The surface covered by this antibody Fv lies mostly on two helical stretches of a bacterial STAS domain-containing protein. It mixes hydrophobic side chains with several acidic ones, and takes in neighboring loops and a little of one strand.

Target sequence: MTLRIERISGKGKTRIRLSGEFRSEQVDQVKTEIECGGPRVALDLEEVDLVDVEGIHFLNACKAEGIPILHCSPYIREWMLREQGRPQARTNKRKKGQGSLGE

Starting Fv: VH: QVQLVQSGAEVKKPGASVKVSCKASGYFSLLYNIHWVRQAPGQGLEWMGYIKLYSGNAKYAQNFQDRVTMTRDTSISTAYMELSRLRSDDTAVYYCARAMTASRTSGFFAYWGQGTTVTVSS VL: DIVMSQSPSSLSASVGDRVTITCKSSQSLYNSNKNKNFLAWYQQKPGKSPKLLIYWASSLDSGVPDRFSGSGSGTDFTLTISSLQPEDFATYYCQQFYSGFTFGQGTKLEIK

Backbone model:
């Protein structure tokens, strides 16, 4: 139920691999890794099992900022596309009634 | 290079609304929260709330919750603060501000807009 | 809500003086997980935006002269200017970010 983050740096590039569950409560930690990675940073989702709606919005913002999103599963990719076309609607509800957004 | 540039001064009548913009520049600007702080003439700083640019989710100070709405346009990295049902005591300089890093442990404001003077008079 | 109280409300001092401004919070600002006090200090000159001086109670922001220092922990915090310069006459604010965001009422530092 946690997120593991690995930073792989070399040749002026940084790849940040996320493993496990990428949820709203981990967004701040990933932001920190992006800031430390510099202007040539990418996110690698190959090992991401679960994501929530705030995570999807964050990934879309990363993409809009020019951060490559690598190895995105078809499920996550489709969800990202669906949220790009959505107006600024309330996103407090998730498909399961468990997770509230952390503050 | 982080920069916050705000819209120009506004003069409003009591009962109207005002919408102030704050354009954020610099690497990864959408990943940060934009805070709003106001300062009435001769008075101190008053936090109004923040908006997460990437999600549009906002948190408001309790005494503004009924009258303030914060929104954003991700395509131009711009936050907006709208204050409705203006009163003369809403006359103030309105600042947008951003933390040094995106982390919640950095809830101090390293970057400030130039301020937007809003004058409410009949 | 965390209430922030600054002392004094105003003071007069001369160039070269050592000045001390205090800030008290209604509850502890110490975060044990991060080992940081969530307290910042700002300087503001008339007609200008606030400028960050100190974060995490004692860390100087980049470009801030080392005559500025911050100290304290928990509920009691101090901003010190070791040798006052002409450009230091301003209003100073403390701010907590432990729970919500609250500023002190300000301390106006004037030339004597």
């Amino acid at each position: 139920m946690t997120l593991r983050i690995e930073r792989i740096s070399g040749k002026g590039k940084t790849r940040i691999r996320l493993s496990g569950e990428f949820r709203s409560e981990q967004v701040d930690q990933v932001k920190t890794e992006i800031e430390c990675g510099g202007p040539r940073v990418a996110l690698d989702l190959e090992e991401v099992d679960l994501v929530d709606v705030e995570g999807i919005h964050f990934l879309n913002a990363c993409k809009a900022e020019g951060i490559p999103i690598l190895h995105c599963s078809p499920y996550i990719r489709e969800w990202m596309l669906r949220e790009q076309g959505r107006p600024q609607a309330r996103t407090n509800k998730r498909k399961k009634g468990q997770g509230s957004l952390g503050e | 290079q982080v920069q916050l540039v705000q819209s120009g001064a506004e003069v409003k009548k009591p009962g109207a609304s005002v919408k102030v913009s704050c354009k954020a520049s610099g690497y990864f600007s959408l990943l940060y929260n934009i805070h709003w702080v106001r300062q009435a003439p001769g008075q101190g700083l008053e936090w109004m709330g923040y908006i997460k640019l990437y999600s549009g989710n906002a948190k408001y100070a309790q005494n503004f919750q009924d009258r303030v709405t914060m929104t954003r346009d991700t395509s131009i990295s711009t936050a907006y603060m709208e204050l409705s049902r203006l009163r003369s005591d809403d006359t103030a300089v309105y600042y947008c501000a951003r933390a040094m890093t995106a982390s919640r442990t950095s809830g101090f404001f390293a970057y400030w807009g130039q301020g937007t003077t809003v004058t409410v008079s009949s | 809500d965390i209430v922030m109280s600054q002392s004094p409300s105003s003071l007069s001092a001369s160039v070269g003086d050592r000045v001390t401004i205090t800030c008290k919070s209604s509850q502890s600002l110490y975060n044990s997980n991060k080992n940081k006090n969530f307290l910042a200090w700002y300087q503001q000159k008339p007609g200008k935006s606030p400028k960050l001086l100190i974060y995490w109670a004692s860390s100087l922001d980049s470009g801030v002269p080392d005559r500025f220092s911050g100290s304290g922990s928990g509920t009691d915090f101090t901003l010190t200017i070791s040798s006052l310069q002409p450009e230091d006459f301003a209003t100073y604010y403390c701010q907590q970010f432990y729970s919500g965001f609250t500023f002190g009422q300000g301390t106006k530092l004037e030339i004597k």

Every structure and binding outcome described here came from computation, not measurement. Antibody residues carry the prefix H: for the heavy chain or L: for the light chain, and target residues have none. Numbering runs sequentially along each chain and follows no antibody scheme.

In the starting model, CDR-H1 laid H:Phe28, H:Leu30 and H:Leu31 across a patch that included Ile34, Phe58, Ala61 and Ile67. CDR-H2 met Glu54 and its neighbors, while CDR-H3 reached Asp28, Lys31 and Glu35. Each variant was built on, and compared with, the best design up to that point, called the reference.

The first change, H:K52N in CDR-H2, was predicted to impair binding. H:Lys52 had formed a salt bridge with Glu54, and with asparagine there the Fv could not be placed on the target with confidence. A shorter, neutral amide cannot supply the same charge pairing, which is the likely cost.

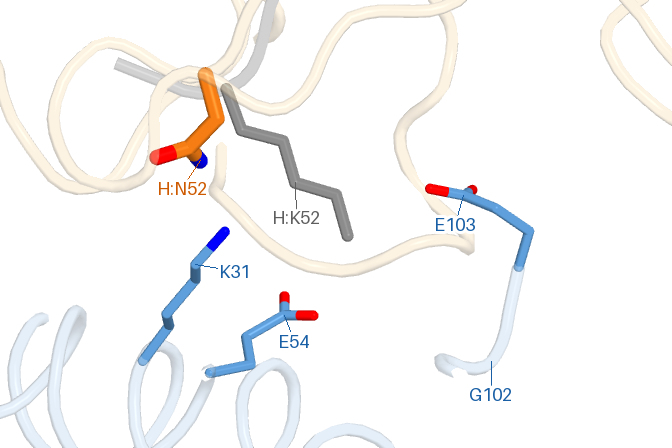
H:K52N laid onto the reference pose, with the old side chain in gray, the new one in orange and target residues, including Lys31 and Glu54, in blue. Here and below, any dashes link polar atoms that lie close in one sampled model; the description keeps to bonds found in a majority of the models.

With H:Y54K, in the same loop, the modelled interaction got weaker. The tyrosine had rested against Val27, Lys31, Glu54, His57 and Phe58 and hydrogen-bonded to Glu54. The variant had no reliable pose. Lysine could in principle pair with the glutamate, but its thin, flexible chain is probably a poor replacement for a ring spanning both helices.

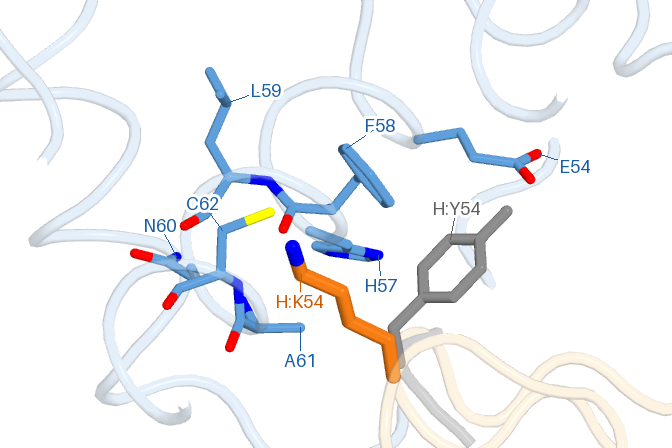
H:Y54K superimposed on the reference pose, beside Glu54, His57, Phe58 and Ala61.

H:G56Y was predicted to be tolerated, with binding about unchanged. This CDR-H2 glycine had made no lasting contact, whereas the tyrosine leaned on His57 and Pro87 in a shifted pose. The added contact brought no evident benefit, and the starting design remained the reference.

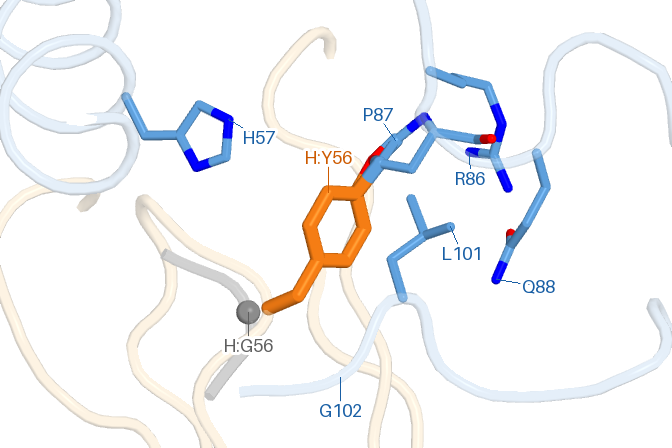
H:G56Y near His57 and Pro87, with the earlier binder laid onto the new pose.

In CDR-H3, the predicted effect of H:A102Q was negative. The alanine had sat against Lys31 and made a backbone hydrogen bond to Glu35. No trustworthy arrangement emerged for glutamine. One plausible reading is that the loop approaches the helix too closely here to house a longer side chain.

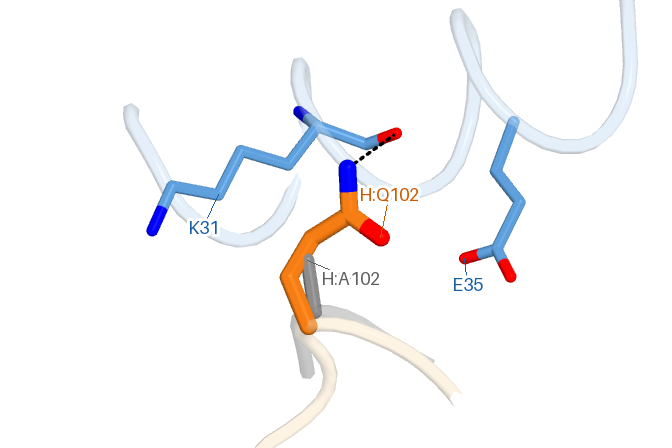
H:A102Q with the target's Lys31 and Glu35.

H:R104P, further along CDR-H3, was predicted to diminish binding. The arginine had engaged Asp28 through packing, a salt bridge and a backbone hydrogen bond, and the proline variant's placement was uncertain. Proline has neither a positive charge nor a backbone NH, and it restricts the shape of a loop. Any of these could have mattered.

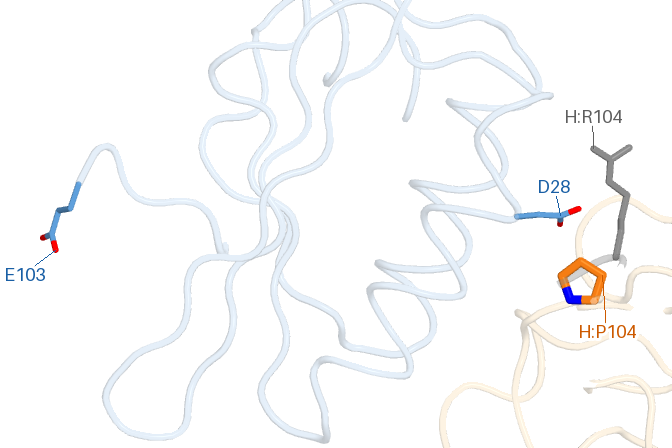
H:R104P shown with Asp28 and Glu103.

Enlarging an aromatic residue in CDR-H1 with H:Y27W was predicted to be damaging. H:Tyr27 had lain against Pro39, in a target loop. The bulkier indole may have fitted poorly there, but without a dependable model of the variant the cause stayed open.

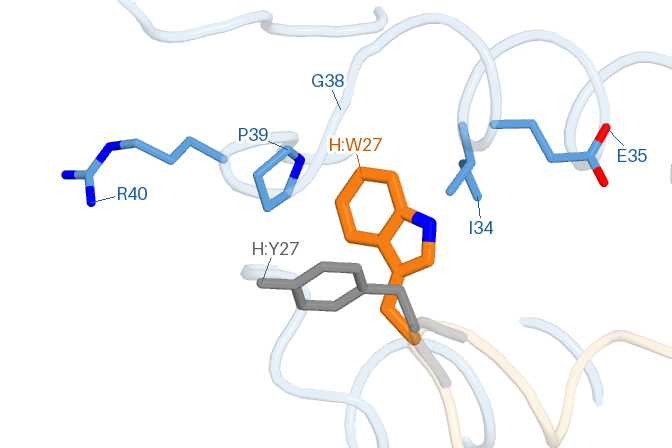
H:Y27W beside the loop containing Gly38, Pro39 and Arg40.

H:S29V, also in CDR-H1, was predicted to improve binding, and this variant became the reference. Valine kept the backbone hydrogen bond to Glu65 that serine had made. Elsewhere, H:Ser103 gained a hydrogen bond to Asp28, and H:Tyr27 came away from Pro39. The unchanged local contact does not explain the gain. Valine's branched side chain may have favored a useful loop conformation, with effects that spread across the interface.

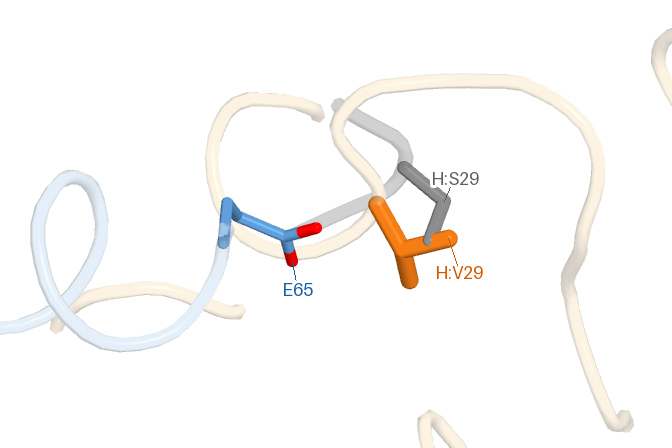
H:S29V next to Glu65.

On this new background, H:A58K had a strongly negative predicted effect. The CDR-H2 alanine had no persistent contact with the target, and the lysine variant yielded no credible pose, so the contacts offer no explanation. A long, charged side chain might have disturbed the loop or met like charge on the target.

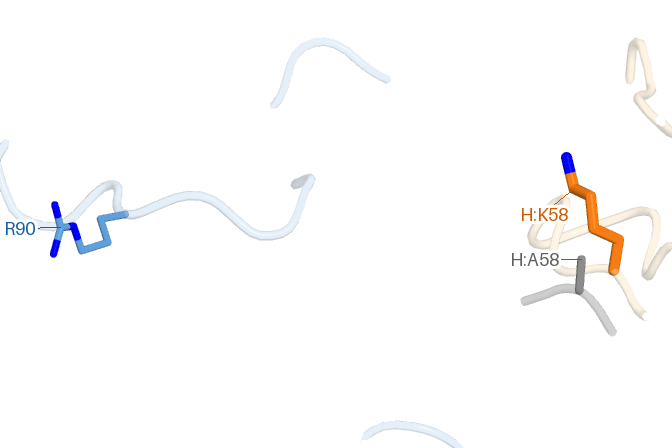
H:A58K and the target's Arg90.

The light-chain change L:K34F, in CDR-L1, weakened the modelled interaction. Neither lysine nor phenylalanine touched the target consistently. The pose moved, however, and the hydrogen bond between H:Ser103 and Asp28 disappeared. This suggests that a residue outside the contact surface can influence how CDR-H3 is presented.

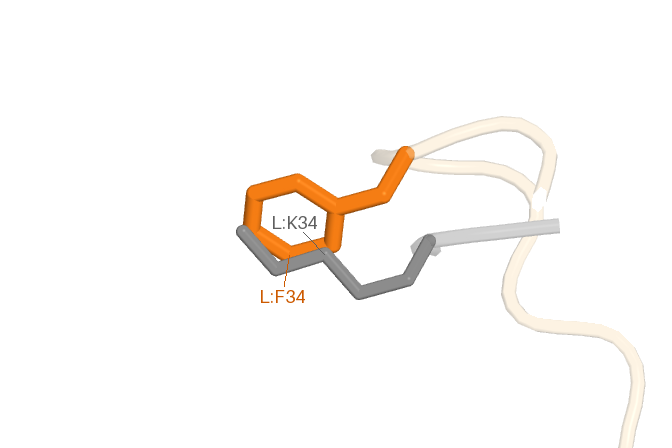
L:K34F, with no target residue near enough to be drawn.

H:R104S was predicted to boost binding and was carried forward alongside H:S29V. In the reference, the arginine by now held only its backbone hydrogen bond to Asp28, without the salt bridge seen at the start. Serine preserved that bond and added one from its side chain as the pose adjusted. Taken with the proline result, this suggests that the position depends more on an available backbone and a well-placed polar group than on positive charge.

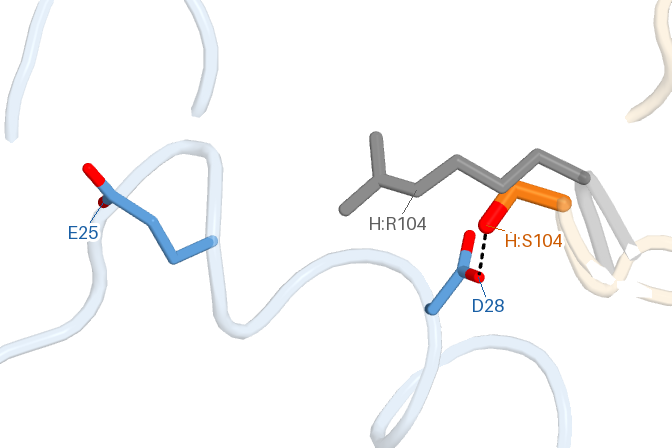
H:R104S with Glu25 and Asp28.

Back in CDR-H1, H:L30W was predicted to impair binding. Leucine had packed against Ala61 and Glu65, with a backbone hydrogen bond to the latter. Tryptophan also reached Phe58, Cys62 and Ile67, and other residues picked up contacts in the altered pose. But the backbone bonds to Glu65 from both this position and H:Val29 were lost, H:Phe28 left Glu65, and H:Tyr54 left Val27. The extra packing apparently did not repay the disruption.

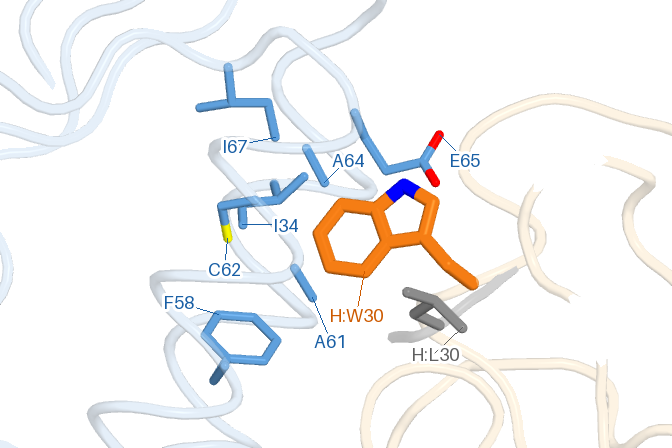
H:L30W among Phe58, Ala61, Cys62, Glu65 and Ile67.

The modelled interaction got much weaker with H:Y54H. Where tyrosine had bridged the helices and hydrogen-bonded to Glu54, histidine gave no well-defined complex. Its ring is aromatic but smaller and more polar, and cannot reach as far as the tyrosine hydroxyl. Since lysine also fared poorly, the site seems to favor a broad ring with a hydrogen-bonding tip.

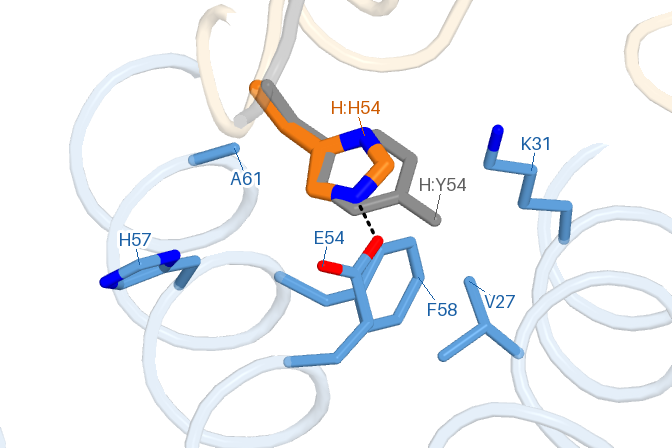
H:Y54H with Val27, Lys31, Glu54, His57 and Phe58.

For H:N57H in CDR-H2, the predicted effect was neutral, and the change was not kept. Asparagine had only grazed Lys93, and histidine, in a shifted pose, merely brushed Ala89. Trading one marginal contact for another probably left little to gain or lose.

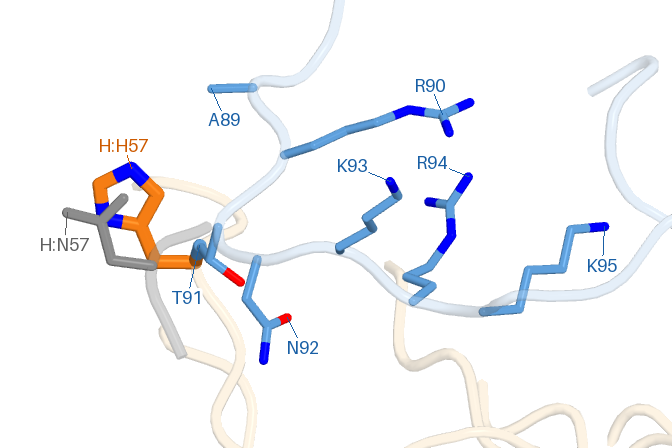
H:N57H alongside the target segment from Ala89 to Lys95.

H:Y32R in CDR-H1 was predicted to be severely damaging. The tyrosine had both lain against Glu35 and hydrogen-bonded to it, while the arginine variant could not be positioned reliably. Arginine is a common partner for glutamate, but here opposite charge apparently could not stand in for the shape of a rigid ring and its hydroxyl.

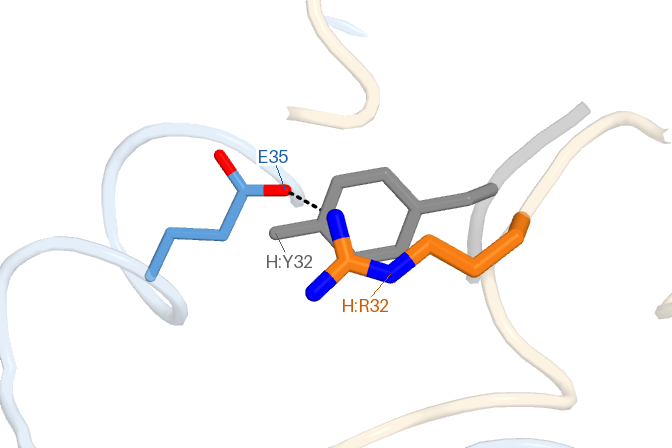
H:Y32R next to Glu35.

H:F28R was predicted to improve binding greatly, and it joined the changes in the reference. Phenylalanine had been packed against Ile34, Val41, Glu65 and Ile67. Arginine retained the contacts with Glu65 and Ile67 and formed hydrogen bonds to the backbone of Gly38 and Pro39. The pose shifted, and H:Leu31 lost touch with Ile34. Arginine probably suits this border between helix and loop because its aliphatic stem can pack while its tip donates hydrogen bonds to backbone carbonyls.

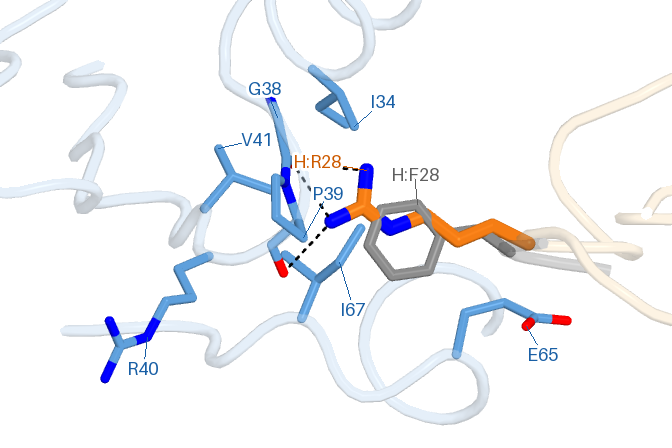
H:F28R with Ile34, Gly38, Pro39, Val41, Glu65 and Ile67.

Changing that residue again, with H:R28P, had a negative predicted effect. Proline touched only Glu65, giving up Ile67 and the bonds to Gly38 and Pro39. In the shifted pose, H:Ser103 also exchanged its hydrogen bond to Asp28 for simple packing. Proline is short and has no donor group, so the result supports the idea that arginine's reach to the loop mattered.

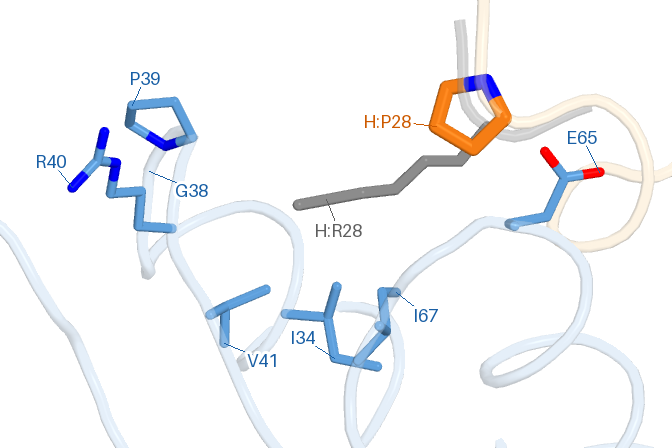
H:R28P shown with Gly38, Pro39, Glu65 and Ile67.

H:L31N was predicted to diminish binding sharply. The CDR-H1 leucine had nestled against Phe58, Ala61 and Cys62 and made a backbone hydrogen bond to Lys31. Asparagine made only glancing contact with Lys31, Ile34, Phe58 and Glu65, while H:Arg28 traded packing on Glu65 for Ile34. The two side chains are broadly similar in shape, so polarity is the likely problem: an amide pays to shed water and gets little back from a hydrophobic patch.

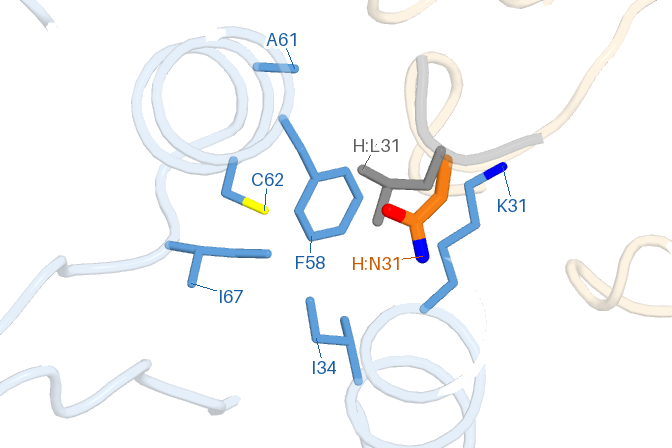
H:L31N among Lys31, Ile34, Phe58, Ala61 and Cys62.

Swapping leucine for its isomer in H:L30I made the modelled interaction weaker. Isoleucine still met Ala61 and Glu65 and added Cys62, but the backbone hydrogen bond to Glu65 went, as did the one from H:Leu31 to Lys31, which gave way to packing. As the pose moved, H:Arg28 came to rest on Ile34 and Pro39 instead of Glu65 and Ile67. Branching closer to the backbone may have nudged the loop out of register, much as tryptophan's bulk appeared to do.

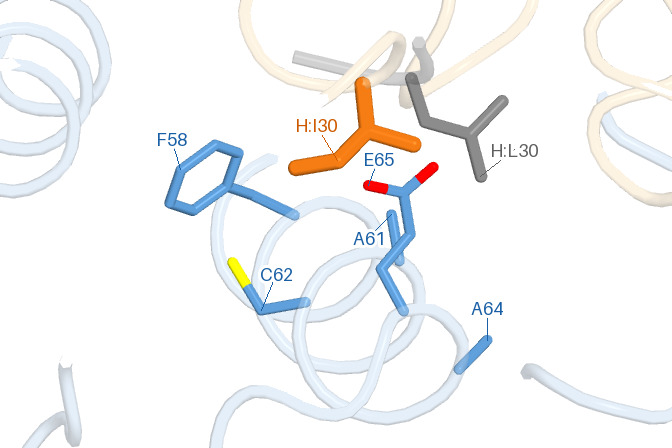
H:L30I beside Ala61, Cys62 and Glu65.

The best design of the series therefore carried H:F28R/S29V/R104S. It was predicted to bind far better than the starting Fv, and its interface was modelled with confidence. Besides the heavy-chain loops, the framework took part, with H:Thr71 against Asn92 and H:Arg72 hydrogen-bonded to Gln88.

Final Fv: VH: QVQLVQSGAEVKKPGASVKVSCKASGYRVLLYNIHWVRQAPGQGLEWMGYIKLYSGNAKYAQNFQDRVTMTRDTSISTAYMELSRLRSDDTAVYYCARAMTASSTSGFFAYWGQGTTVTVSS VL: DIVMSQSPSSLSASVGDRVTITCKSSQSLYNSNKNKNFLAWYQQKPGKSPKLLIYWASSLDSGVPDRFSGSGSGTDFTLTISSLQPEDFATYYCQQFYSGFTFGQGTKLEIK

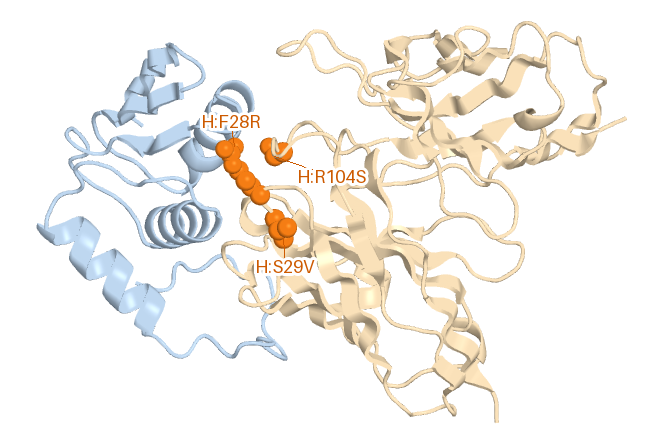
The whole final complex, with the target in pale blue, the binder in pale orange and the side chains that differ from the start as orange spheres.

Against this target, the predictions favored an interface carried by the heavy chain, with CDR-H1 fitted closely to the helices. That loop did best with H:Arg28 reaching the backbone of Gly38 and Pro39, compact H:Val29 and H:Leu30 holding their backbone bonds to Glu65, hydrophobic H:Leu31 on the patch around Phe58, and H:Tyr32 against Glu35. In CDR-H2 they favored the positive charge of H:Lys52 at Glu54 and the broad, hydroxyl-bearing ring of H:Tyr54. In CDR-H3 they favored small residues, with H:Ala102 against Lys31 and H:Ser103 and H:Ser104 hydrogen-bonding to Asp28.

The predictions went against a polar side chain on the hydrophobic patch, proline in place of hydrogen-bonding residues, and extra bulk or different branching that cost backbone bonds. Positions outside the interface, such as H:Ala58 and L:Lys34, were not automatically safe to change. Although this surface is rich in acidic residues, the models gave no support to replacing H:Tyr32 or H:Tyr54 with a positive charge, and preferred side chains that could pack and hydrogen-bond at once.